Tuning a minibinder against a putative restriction endonuclease

An exposed strand poses an awkward chemical problem: a binder must displace water from its polar backbone while also accommodating the greasy and charged side chains nearby. The site here combined such a strand with loops and helices, on a putative restriction endonuclease domain-containing protein from Streptomycetaceae.

Target sequence: MSVAVTEHSGPWTVEDVLALPEDTHHRIELVGGALLMSPNPGVPHQRASSRLWALLDAAITAASAPFEVLEAVNVIVPDGLLIPDLVVADAVAAAEAGTTLSAHDIVVAIEIASPSTRVADKKMKPSLYAAAGIPHYWRLELEPAPRLYLGHLERGLYVDRLIQVGETTALTDPFPLNIDPARLRR

Starting minibinder, 64 residues: SFPGAYLAINLRAPRGRRRYRRIRRLVREEGVPPSKLQVRGDNAYLNLNIDSDRFFERLHEILK

The two are predicted to dock like this:
């Protein structure tokens, strides 16, 4: 627990969270004035993130899609501030952004599970991203085998499509992409 | 082992103690182990390793 978090008085704001020291041992998100504290991820999570980023970047480029894939950016939502592991954002908005992106410029929010974050990614984050109106929410689970849950927002809730190891799945929405979850883990 | 993901609620913030009391009641009502919610100094800490969709729906309403 960082000293800055334990010594804070008054309600937490987006500005307060953005001003926190860079060297915390946690990723710190803001949900309705409370802090959501997640431990920094390990090597398997970081590997998966890097591989997914590269796959998305290549697919976006090949399709000339008007998007940019970004790592760990601050996303402003109605209930505060979230930091998805990856986002696919509108390319113009991304080019103009400083320290934050607005949720309405996010096409896909992506969370990559670790043992410490799986429950929040599955049970809490979907309603937060849905309330922000983000059209796609993807969850990558790595254990016991890699699998990708592709959530599409329908009537206020994400409806998931499951992609498992050994299936190369061709997607067209939000852009053309071929994906096999096996490539996201060793 | 690393601590899991958790929520930190500042008890000195406006409505902080009220939020804590509502979450404490939620923990009890949903049968969540009391140890998931701990007070230390001016903060309440809620461990989010809880296997209940209803708990998180109600928690979200408290945090609004």
């Amino acid at each position: 627990m960082s000293v800055a978090v334990t010594e804070h008085s008054g309600p937490w704001t987006v500005e307060d969270v953005l001003a926190l020291p860079e060297d915390t041992h946690h990723r710190i998100e803001l949900v309705g004035g409370a802090l959501l504290m997640s431990p920094n991820p390990g090597v398997p999570h970081q590997r998966a993130s890097s591989r997914l980023w590269a796959l998305l970047d290549a697919a976006i480029t090949a399709a000339s899609a008007p998007f940019e894939v970004l790592e760990a950016v601050n996303v402003i939502v109605p209930d505060g501030l979230l930091i998805p592991d990856l986002v696919v954002a509108d390319a113009v908005a991304a080019a103009e952004a400083g320290t934050t992106l607005s949720a309405h410029d996010i096409v896909v929010a992506i969370e990559i599970a670790s043992p410490s974050t799986r429950v929040a990614d599955k049970k809490m984050k979907p309603s937060l991203y849905a309330a922000a109106g983000i059209p796609h929410y993807w969850r990558l689970e790595l254990e016991p085998a890699p699998r990708l849950y592709l959530g599409h927002l329908e009537r206020g809730l994400y409806v998931d499509r499951l992609i498992q190891v050994g299936e190369t799945t061709a997607l067209t929405d939000p852009f053309p992409l071929n994906i096999d979850p096996a490539r996201l883990r060793r | 082992s690393f601590p899991g993901a958790y929520l930190a609620i500042n008890l000195r913030a406006p409505r902080g103690r009220r939020r804590y009391r509502r979450i404490r009641r939620l923990v009890r009502e949903e049968g969540v182990p009391p140890s998931k919610l701990q007070v230390r100094g001016d903060n309440a800490y809620l461990n989010l390793n809880i296997d209940s969709d209803r708990f998180f729906e109600r928690l979200h309403e408290i945090l609004k």

Each candidate was made from the best design so far, called the reference, and compared with it. All structures and binding effects, however plausible, were computed rather than measured.

1. The first candidate changed binder Leu7 to Ile and Ala8 to Trp. Under these mutations, predicted binding was worse. Both sat in the binder's first strand. Trp8 kept the backbone hydrogen bond to target Leu35 and added packing against target Met1, Val5, Trp12 and Leu35, while Ile7 held target Leu36 but lost Ala34. Binder Ala13 also left target Pro11. More contact did not mean a better fit, though neither mutation could be blamed alone.

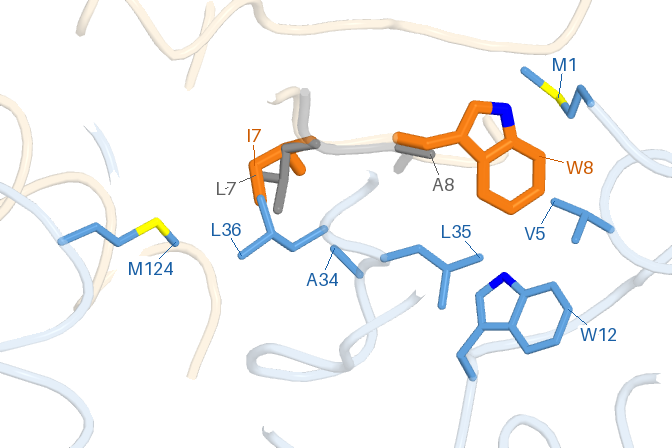
Ala8 to Trp and Leu7 to Ile, with old side chains gray, new ones orange, and target residues including Trp12, Leu35 and Leu36 blue. The close-ups each come from a single predicted structure, whose polar contacts are dashed; the description keeps to bonds found in a majority of the models.

2. Next came Asn43 to Arg and Leu63 to Val. Predicted affinity worsened. In the third strand, Arg43 reached the backbone of target Val5 and His8 with hydrogen bonds, where Asn had only grazed Val5 and Thr6. Binder Asn10 lost its own bond to target His8, suggesting an exchange of partners. Position 63, in the second helix, stayed marginally in contact.

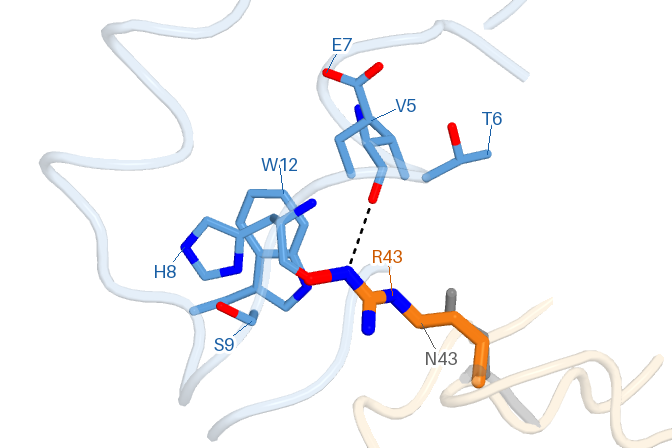
Asn43 to Arg, with target Val5, Thr6 and His8.

3. For Tyr6 to Ile with Asn10 to Tyr, the computed verdict was weaker binding. Ile6 kept the first strand's backbone bond to target Met37, but lost the aromatic ring's packing against Met1 and Met37. Tyr10 lay against target Ser9 and Gly10 instead of bonding to the His8 backbone, and binder Ala13 lost target Gly10. Either mutation could have been responsible.

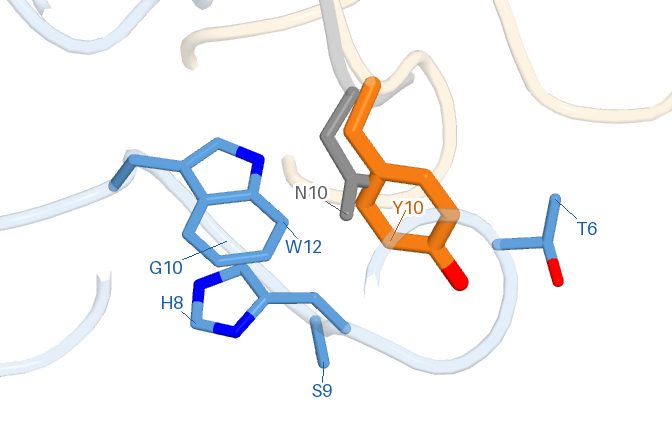
Asn10 to Tyr, with target His8, Ser9 and Gly10.

4. The predicted effect of Gly4 to Tyr, judged against the reference, was neutral. This loop position only brushed target Met37, Pro39 and Ser116 with either residue, so the large ring apparently found nothing to grip. Gly4 stayed.

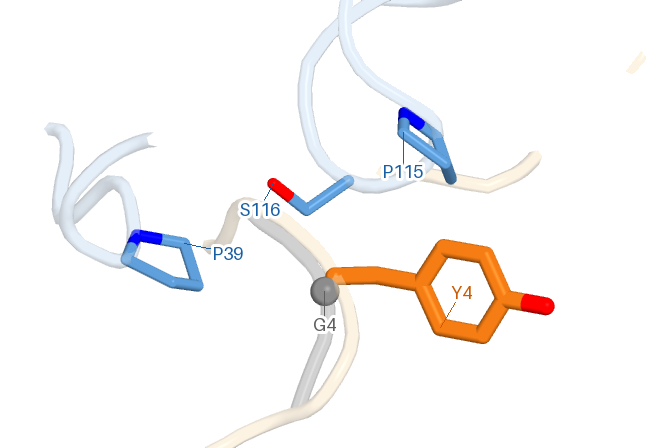
Gly4 to Tyr, with target Pro39, Pro115 and Ser116.

5. Binding was modelled for Asn43 to Ser, and the result was parity with the reference. The shorter side chain gave up faint contacts with target Val5 and Thr6, which suggested that they had contributed little. The mutation was not kept.

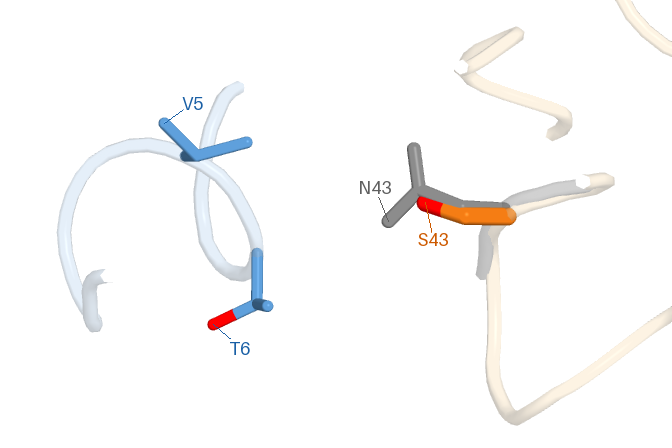
Asn43 to Ser, with target Val5 and Thr6.

6. The expected consequence of Leu48 to Met was preserved binding. From its loop, Leu had skimmed target Leu36, Val119 and Met124, whereas the flexible Met settled against Leu36 and Met124. This closer hydrophobic contact brought no clear advantage, and Leu48 remained.

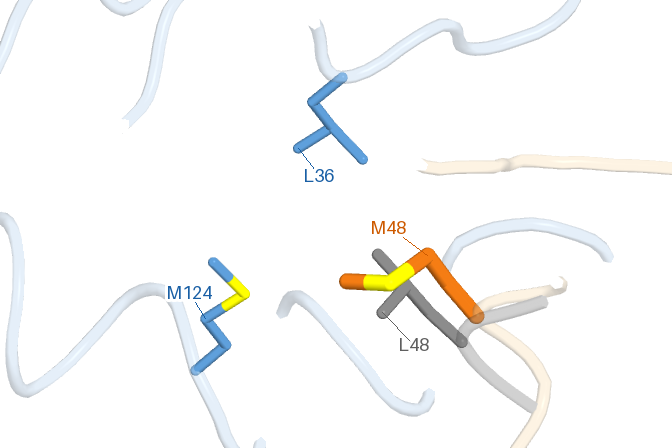
Leu48 to Met, with target Leu36 and Met124.

7. With Phe56 to Gln, predicted binding was worse. The ring had projected from the second helix onto target Val119, Lys123 and Met124, and polar Gln no longer reached Met124. Binder Tyr6 also lost its packing with target Met1 and Met37, as did binder Leu7 with target Leu36. Phe56 probably both covered a nonpolar patch and helped seat the first strand.

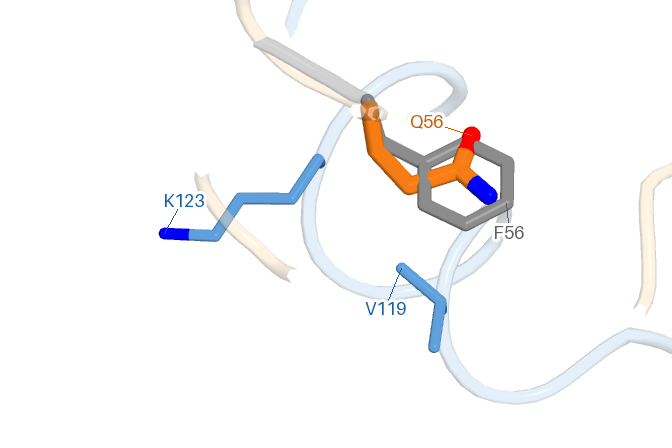
Phe56 to Gln, with the old binder overlaid on the new pose beside target Val119 and Lys123.

8. This candidate paired Leu48 to Asn with Asp53 to Gly. Modelled affinity fell. Asn48 put a polar group near target Leu36 and Met124, still with little contact. Gly53 removed the second helix's salt bridge and packing with target Lys123, and binder Ala13 lost target Gly10. The missing charge pair was a plausible cause, but so were glycine's poor helix propensity and the loss of hydrophobic Leu48.

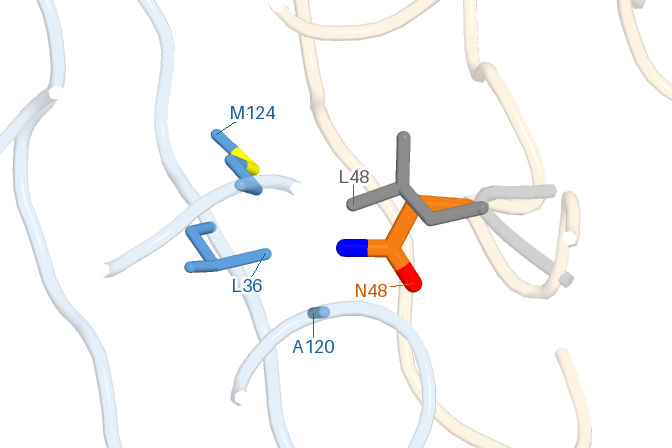
Leu48 to Asn, with target Leu36, Ala120 and Met124.

9. For Leu26 to Ala, the computed verdict was improved binding. Neither residue made lasting contact with the target from this position in the first helix, so the contacts did not explain the gain. An indirect effect on the binder's fold was possible. This candidate became the reference.

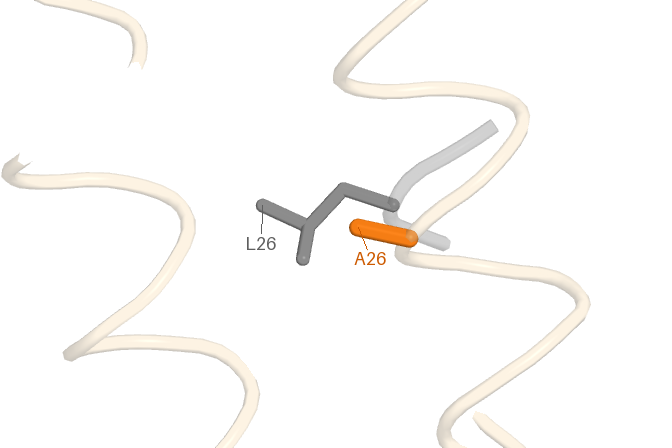
Leu26 to Ala, with no target residue near enough to show.

10. The effect of Ala8 to Lys on predicted binding was neutral. Lys8 retained the backbone bond to target Leu35, added a hydrogen bond to the Val5 backbone, and rested against Val5 and Thr6. Binder Leu48 gained packing with target Met124, while binder Tyr6 lost target Met1. Gains and losses may have cancelled, and Ala8 stayed.

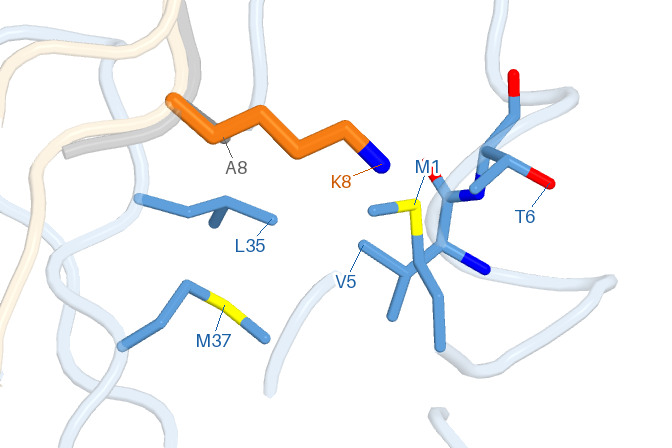
Ala8 to Lys, with target Val5, Thr6 and Leu35.

11. Modelling Asp42 to His with Asn47 to Asp gave a gain in binding over the reference. Loop residue Asp42 had made no stable contact, but His42 hydrogen-bonded to the backbone of target Thr6 and His8 and leaned on Glu7. Removing a negative charge near that glutamate may have helped. Binder Leu48 also gained packing with target Met124. Position 47, in the third strand, engaged the target in neither form, but its share was not isolated. Both mutations were carried forward.

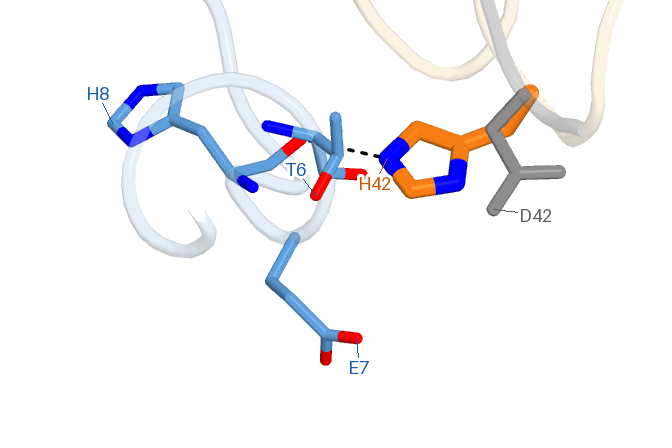
Asp42 to His, with target Thr6, Glu7 and His8.

12. The predicted consequence of Asn10 to Leu with Asp53 to Leu was greatly weakened binding. Leu10 touched target Trp12 but could not replace Asn's hydrogen bonds to the His8 and Gly10 backbone. Leu53 still lay against target Lys123, without the salt bridge. Binder His42 also lost its bonds to target Thr6 and His8. Nonpolar contact seemed a poor substitute for these polar interactions taken together.

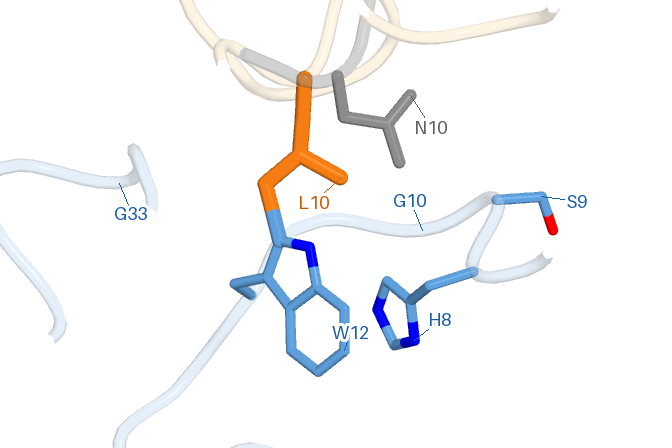
Asn10 to Leu, with target His8, Gly10 and Trp12.

13. Under Leu7 to Phe and Leu63 to Glu, computed binding was far worse. In this reference, Leu7 packed against target Leu36 and Met124, and Phe added Val31 and Ala34. Position 63 still only skirted target Val31 and Ala34, but now carried a charge. Crowding by the ring, or the cost of a carboxylate beside a nonpolar surface, might have been responsible; the contacts alone did not settle it.

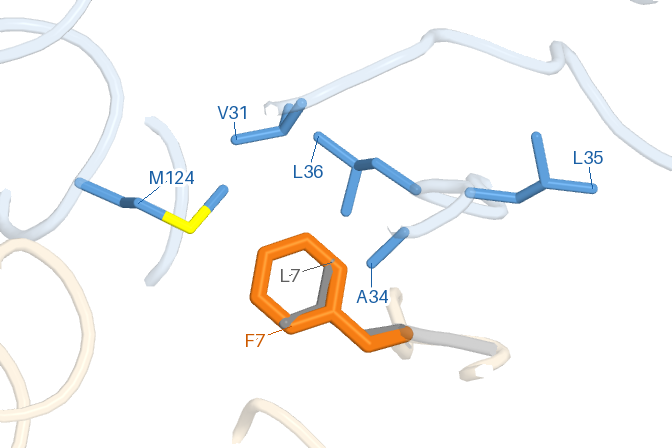
Leu7 to Phe, with target Val31, Ala34, Leu36 and Met124.

14. Next came Arg19 to Gln. Predicted affinity improved greatly. Both residues hydrogen-bonded from the first helix to the backbone of target Gly32, so the visible differences lay elsewhere. Binder Arg15 gained a bond to that same backbone, and binder Arg12 bonded to the backbone of target Glu7 and packed against Ser9. Meanwhile, binder Asn10, Pro14 and His42 lost contacts with target His8, Pro11 and Thr6, respectively. The smaller, neutral Gln may have let the nearby arginines settle more favorably. This candidate became the reference.

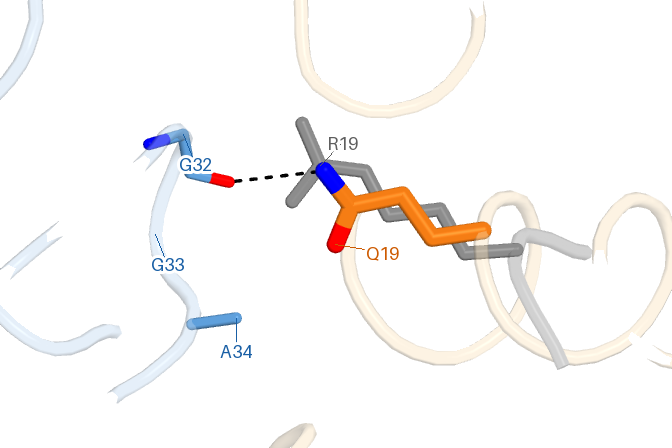
Arg19 to Gln, with target Gly32, Gly33 and Ala34.

15. For Ala8 to Leu with Asp51 to Glu, the modelled verdict was steady binding. Leu8 kept the backbone bond to target Leu35 and added packing against Met1. Glu51 just reached target Lys123 from a loop where Asp had made no stable contact, and binder Asn43 gained a bond to the backbone of target Thr6. Neither mutation was kept.

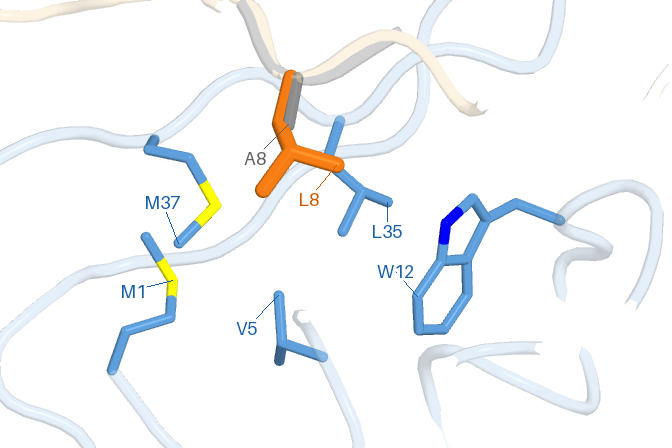
Ala8 to Leu, with target Met1, Val5 and Leu35.

The best design was candidate 14, carrying Arg19 to Gln, Leu26 to Ala, Asp42 to His and Asn47 to Asp. Its predicted binding was far better than that of the start, and its interface was modelled with confidence.

Final sequence: SFPGAYLAINLRAPRGRRQYRRIRRAVREEGVPPSKLQVRGHNAYLDLNIDSDRFFERLHEILK

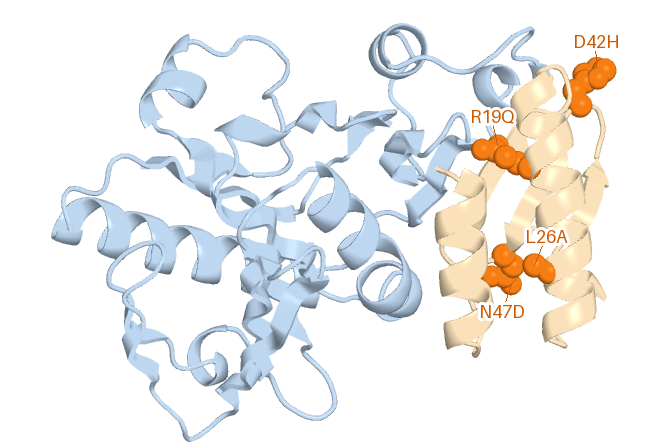
The final complex, with the target pale blue, the binder pale orange, and side chains that differ from the start as orange spheres.

The predictions favored a binder whose backbone at positions 5, 6 and 8 paired with target Ser116, Met37 and Leu35. Around it, binder Tyr6 laid an aromatic ring on target Met1 and Met37, binder Leu7 covered target Leu36, and binder Phe56 covered target Val119, Lys123 and Met124, with Leu or Met serving at position 48. The favored polar residues were Asp53, opposite target Lys123, and the hydrogen-bond donors Asn10, Arg12, Arg15 and Gln19, facing target backbone. Ala26 and the His42 and Asp47 pair were also preferred, although none held a steady target contact in the final model.

The predictions argued against Gln at binder position 56 and, less specifically because the mutations came in pairs, against stripping polar groups from positions 10 and 53 or replacing Tyr6, Leu7 or Leu63. Extra contacts from larger side chains at position 8 brought no predicted gain in any candidate that had them.